# Substitutions in a nanobody against a bacterial macro domain

The target is a bacterial macro domain-containing protein.

Target sequence: MLERIEVTAGDLLAAPVDAIVNAANERLHHGGGLARAIASAAGPELVRESREIGFVPTGQAVATTAGRLPQRYVLHTPGPLWRGGGEGEPELLADCHRSVVALAAQLGARSLALPAISTGIFGYPVGLAAEVAVPATAEALARHPEVERVRFCLREAEAHQAFARALSAARGQTP

Starting nanobody, numbered sequentially along the chain: QVQLQESGGGLVQAGGSLRLSCAASGNYSSYAIVGWYRQAPGKEREFVAAITSNGKTDYADSVKGRFTISRDNAKNTVYLQMNSLKPEDTAVYYCASISINYWGQGTQVTVSS

All structures and binding outcomes here come from computation, and none was measured.

## Candidate 1: Tyr28Phe and Asn101Tyr

The binder's Tyr28, in CDR1, grazed target Glu52, and its Asn101, in CDR3, grazed target Gln106. Predicted affinity fell sharply relative to the starting design, the initial parent. No reliable complex emerged, so the loss of a hydroxyl could not be separated from the addition of a bulky ring.

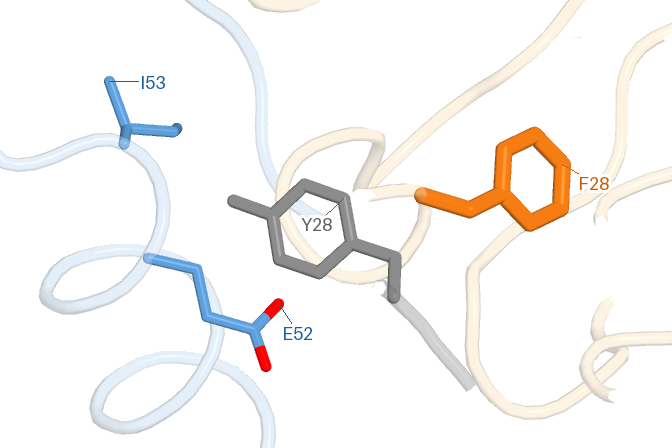
Tyr28Phe beside target Glu52 and Ile53, with the old side chain gray, the new one orange and target residues blue. Throughout, dashed lines are the polar contacts of just the one model drawn; some don't hold up in repeat predictions, and the text doesn't count them.

## Candidate 2: Thr57Gly

Thr57, in CDR2, lay at the edge of target Arg72. Predicted binding was reduced with glycine. That faint contact remained, but binder Thr52 lost its packing on target Thr65, and binder Lys56 lost its hydrogen bond to the target's Gln71 backbone. Glycine's flexibility may have loosened the loop that positioned both.

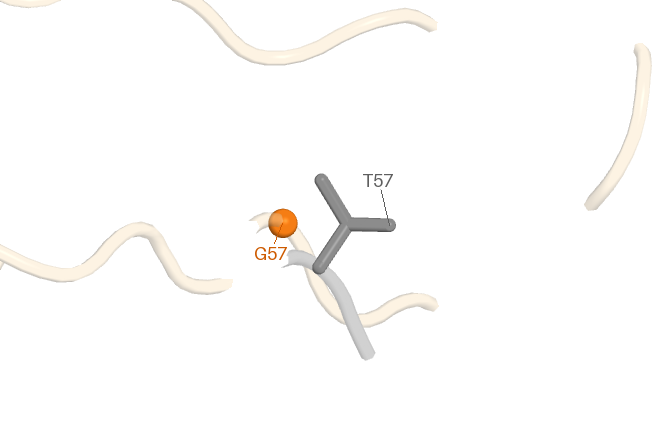
Close-up of Thr57Gly, with no target residue near enough to draw.

## Candidate 3: Ile98Pro

Ile98, in CDR3, rested against Leu107 on a target helix. Proline was predicted to diminish binding greatly, and the binder's placement became uncertain. Being shorter and lacking a backbone NH, proline may have both weakened the hydrophobic contact and distorted CDR3.

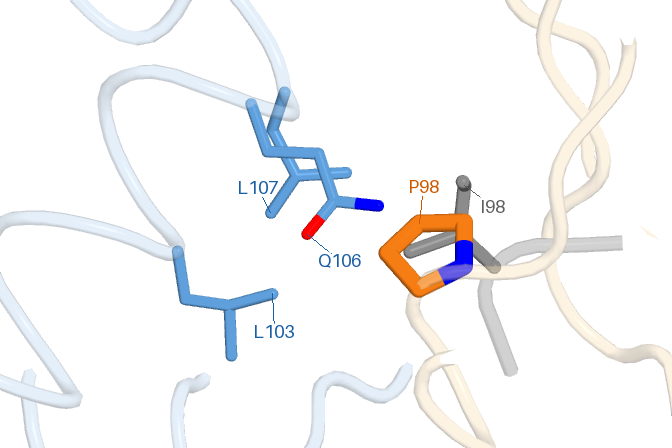
Ile98Pro with target Leu103, Gln106 and Leu107.

## Candidate 4: Tyr28Arg

Tyr28, with its slight contact to target Glu52, was now replaced alone. Predicted affinity decreased steeply, with no dependable pose. A nearby glutamate was evidently not enough to make arginine favorable, and the contacts did not explain the size of the loss.

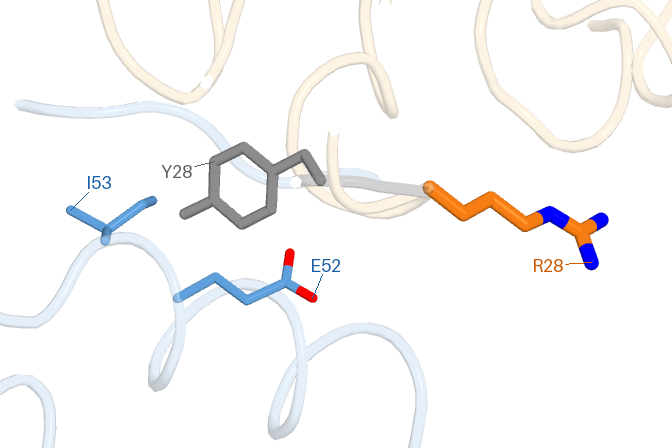
Tyr28Arg laid onto the parent's pose, near target Glu52 and Ile53.

## Candidate 5: Ser30Leu

Ser30, in CDR1, had no lasting contact with the target. Leucine was expected to reduce affinity severely, and the model found no convincing way to dock the binder. A large hydrophobic group may suit this loop poorly, though no contact showed why.

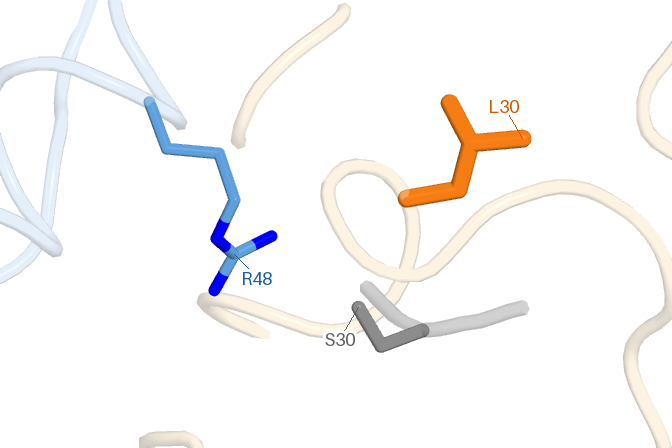
Ser30Leu overlaid on the parent's pose, near target Arg48.

## Candidate 6: Tyr28Leu and Ala32Asp

In CDR1, Tyr28 brushed target Glu52 and Ala32 sat against target Glu49, both on one helix. Predicted binding was greatly reduced, and the complex was left unresolved. Repulsion between the new aspartate and Glu49 was plausible, but the leucine could also have been responsible.

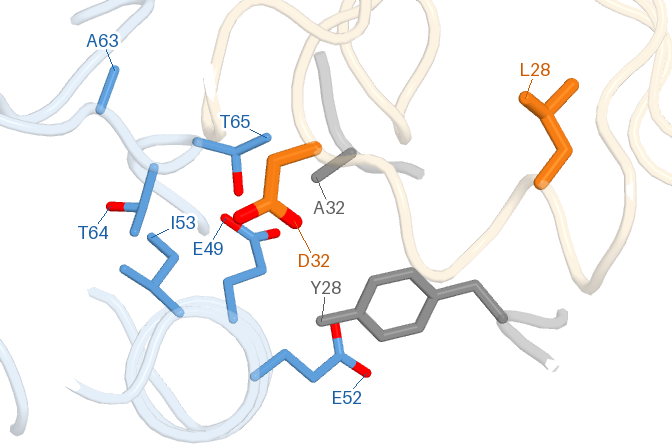
Tyr28Leu and Ala32Asp on the parent's pose, with target residues including Glu49, Glu52 and Thr65.

## Candidate 7: Tyr59Arg

Tyr59, in CDR2, only skimmed Arg110 in a target loop. Predicted affinity rose, and this candidate became the parent. Arg59 hydrogen-bonded to Arg110 through its own backbone, so the benefit may have come from a small shift of the main chain more than from the new charge.

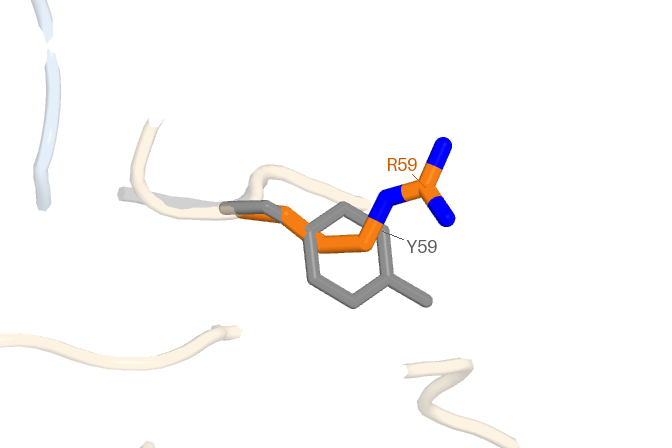
Close-up of Tyr59Arg, with no target residue within drawing range.

## Candidate 8: Arg59Trp and Ser99Lys

Arg59 had its backbone bond to target Arg110, while Ser99, in CDR3, hydrogen-bonded to the backbone of Ala63 on a target strand. Together the substitutions were predicted to diminish binding drastically, leaving no trustworthy pose. Lysine may have been too long for serine's place, although tryptophan's share was unknown.

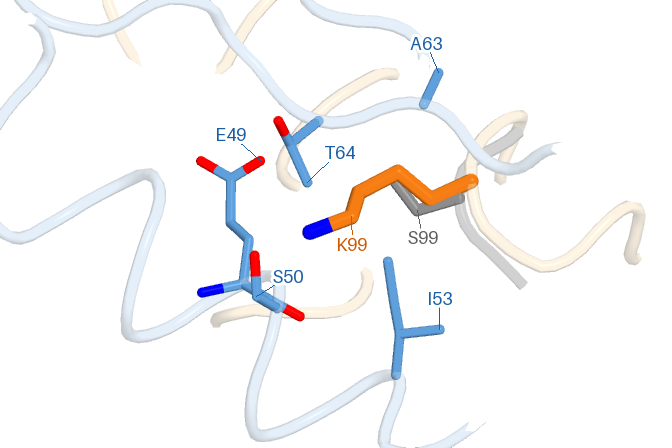
Ser99Lys laid onto the parent's pose, with target residues including Glu49, Ile53 and Ala63.

## Candidate 9: Ala32Gly

This substitution removed the methyl group that Ala32 pressed against target Glu49. Predicted affinity fell a long way. Gly32 hardly reached Glu49, and binder Ile33 lost contact with target Thr65. Binder Ser53, Asn54 and Lys56 gained hydrogen bonds to target Glu49, Thr65 and the Gly67 backbone, respectively. In this parent, those bonds apparently did not make up for the lost packing.

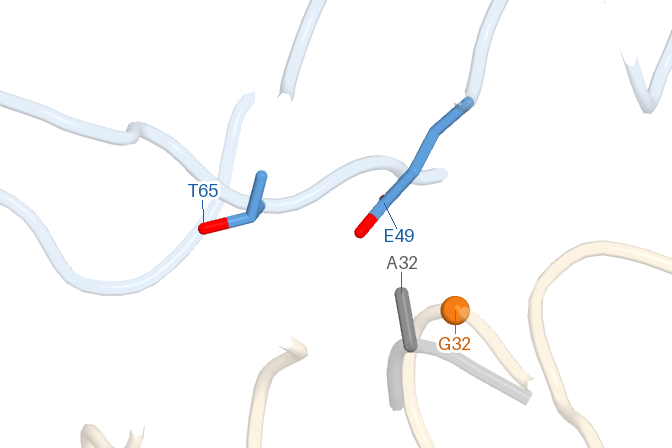
Ala32Gly with target Glu49 and Thr65.

## Candidate 10: Ser30Thr and Ile33Leu

Ser30 had no steady partner, whereas Ile33, also in CDR1, lay across the target's strand residues Ala63, Thr64, Thr65 and Tyr73. Although both substitutions were conservative, predicted binding was heavily reduced and no clear pose remained. Leucine's different branching may have fitted that surface badly, but it was never tested without the threonine.

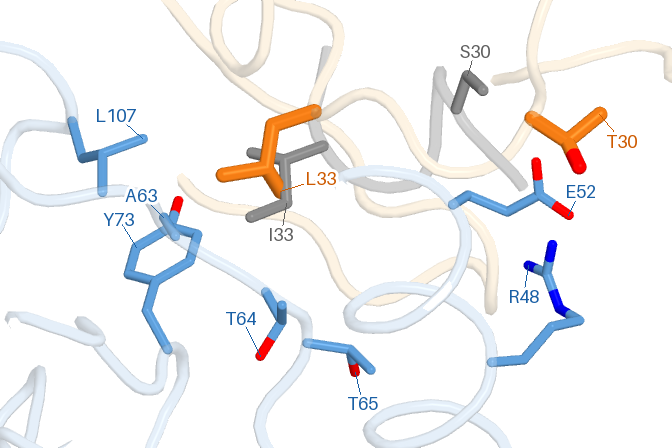
Ile33Leu and Ser30Thr, with target residues including Glu52, Ala63, Thr65 and Tyr73.

## Candidate 11: Lys56Asp

Lys56, in CDR2, hydrogen-bonded to the backbone of target Leu69 and Gln71 and leaned on Arg72. Aspartate was expected to reduce affinity sharply, and the binder could not be placed reliably. A short carboxylate cannot donate hydrogen bonds to backbone carbonyls, which probably cost the binder its hold on this loop.

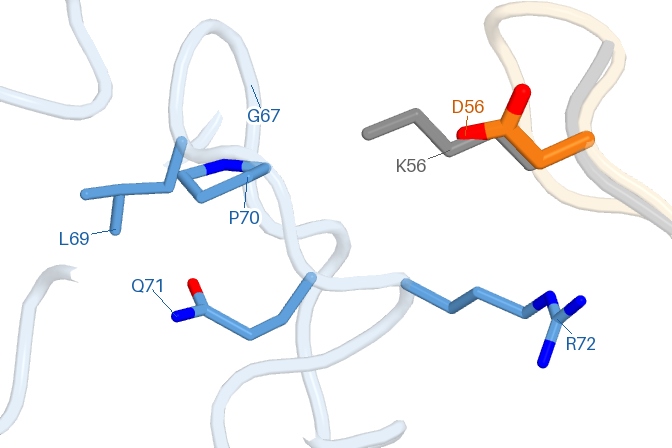
Lys56Asp overlaid on the parent's pose, beside target Gly67 and Leu69 through Arg72.

## Candidate 12: Lys56Asn

The same lysine, bonded to the target's Leu69 and Gln71 backbone, was replaced by a neutral amide. Predicted affinity again decreased greatly, with the pose undetermined. Asparagine can donate hydrogen bonds, so lysine's reach, its positive charge or both seemed to matter.

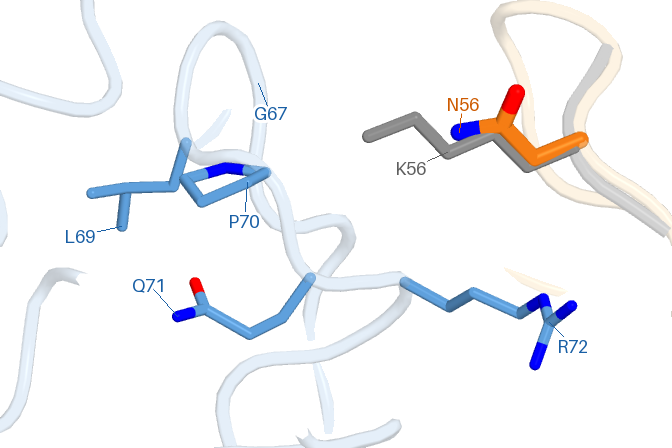
Lys56Asn on the parent's pose, beside target Gly67 and Leu69 through Arg72.

## Candidate 13: Asp58Asn

Asp58, in CDR2, lay against target Arg72 and formed a salt bridge with it. Predicted binding was improved, making this the new parent. Asn58 gave up the salt bridge but kept the packing, and it hydrogen-bonded to target Tyr73 and the backbone of Leu107 and Gly108. Unlike a carboxylate, an amide can donate as well as accept, which likely suited the neighboring carbonyls.

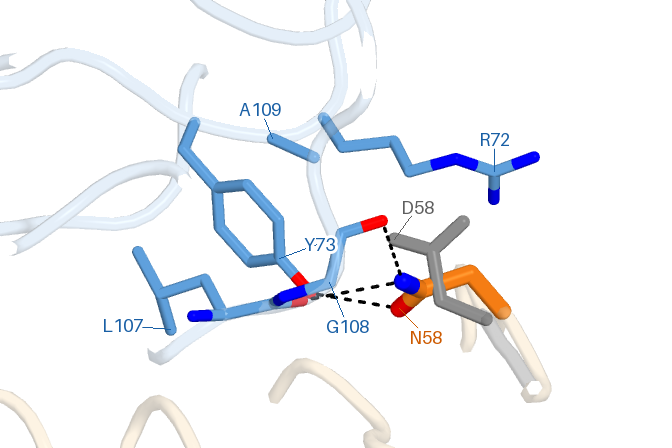
Asp58Asn with target Arg72, Tyr73, Leu107, Gly108 and Ala109.

## Candidate 14: Ala32Gly

Ala32, still against target Glu49, was changed to glycine in the parent carrying Asn58. Predicted binding was essentially unchanged, and the parent was retained. The Glu49 contact faded and the same hydrogen bonds appeared as in candidate 9, but now binder Thr52 lost its packing on target Thr65 while Ile33 kept its own. Preserving Ile33's contact, or having Asn58 as an anchor, may have made glycine tolerable.

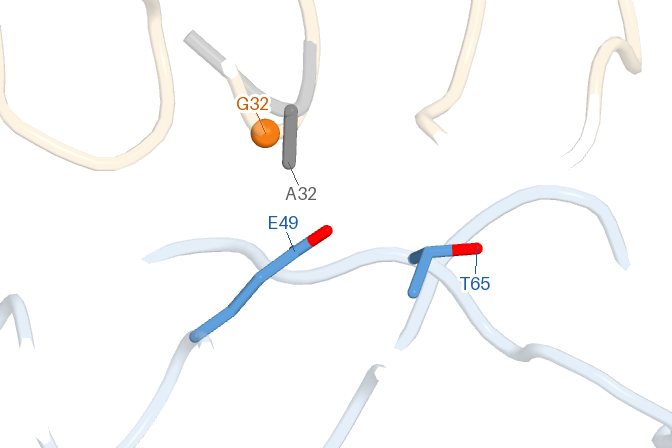
Ala32Gly in the Asn58 background, with target Glu49 and Thr65.

## Candidate 15: Tyr28Pro and Tyr31His

Neither CDR1 tyrosine touched the target consistently in this parent. The pair was predicted to boost binding, and the candidate became the parent. Pro28 and His31 made no steady contacts either, but binder Ser29 now met target Arg48, and binder Ser99 met target Ile53. The effect was probably indirect, through loop shape, and neither substitution could be credited alone.

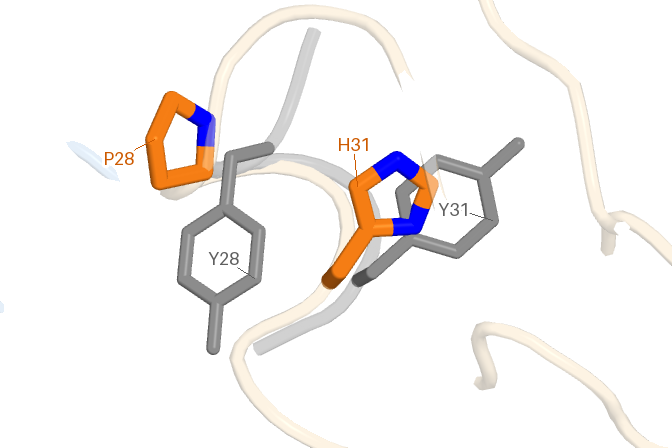
Close-up of Tyr28Pro and Tyr31His, with no target residue close enough to show.

## Candidate 16: Lys56Arg and Ser99Asp

Lys56 bonded to the backbone of target Leu69, Pro70 and Gln71 and rested on Arg72. Ser99 touched target Ile53 and bonded to the Ala63 backbone. Predicted affinity fell substantially, so the parent stood.

Arg56 bonded to the backbone of target Gly67, Leu69 and Gln71 but left Pro70 and Arg72, while Asp99 barely reached Ile53 and Ala63. Binder Asn27, Ser29 and Ile33 also lost packing on target Glu52, Glu49 and Thr65, respectively. Either substitution could have unseated the binder.

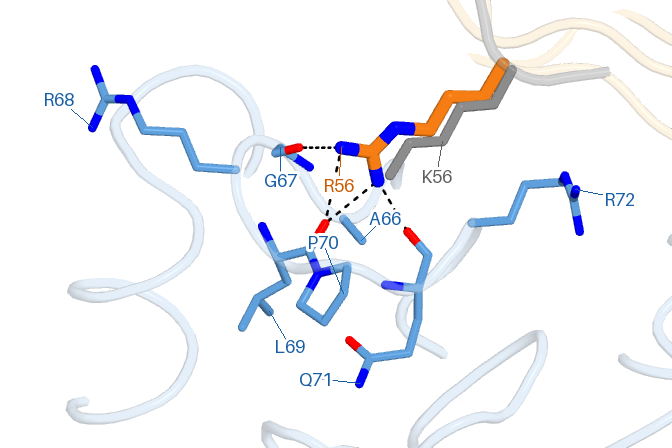
Lys56Arg beside the target segment from Ala66 to Arg72.

## The final design

Candidate 15 was the best overall, carrying Tyr28Pro, Tyr31His, Asp58Asn and Tyr59Arg. Its predicted binding was greatly improved over the start, and its interface was modelled with confidence.

Final sequence: QVQLQESGGGLVQAGGSLRLSCAASGNPSSHAIVGWYRQAPGKEREFVAAITSNGKTNRADSVKGRFTISRDNAKNTVYLQMNSLKPEDTAVYYCASISINYWGQGTQVTVSS

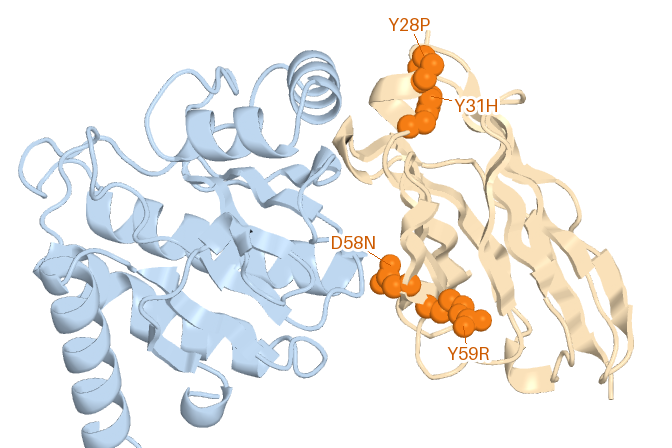
The final complex, with the target pale blue, the binder pale orange and side chains that differ from the start as orange spheres.

## What the predictions favor against this target

The predictions favor hydrogen-bond donors facing the target's exposed backbone. Binder position 56 did best with lysine, reaching target Leu69 through Gln71. Position 58 preferred asparagine, bonding to target Tyr73, Leu107 and Gly108, even at the cost of a salt bridge. The small Ser99 appeared well suited to target Ala63 and Ile53.

Close packing carried much of the rest: binder Ile33 and Thr52 on the target's strands, and Ile98 on target Leu107. Framework residues contributed too, although none was varied, with Tyr37 on target Gln106, Phe47 on Leu107 and Gly108, and Asp61 paired with Arg110.

Against the helix bearing target Arg48, Glu49 and Glu52, the final model placed small binder residues: Asn27, Ser29, Ser30 and Ala32. Arg59 and the Pro28 and His31 pair were favored without steady side-chain contacts, perhaps for their effect on loop shape.

The predictions argue against short side chains at binder position 56, glycine at 57, proline at 98, arginine at 28 and leucine at 30. Glycine at 32 was neutral at best. Charged residues at 32 or 99 and leucine at 33 also look risky, though each was tried only alongside another substitution.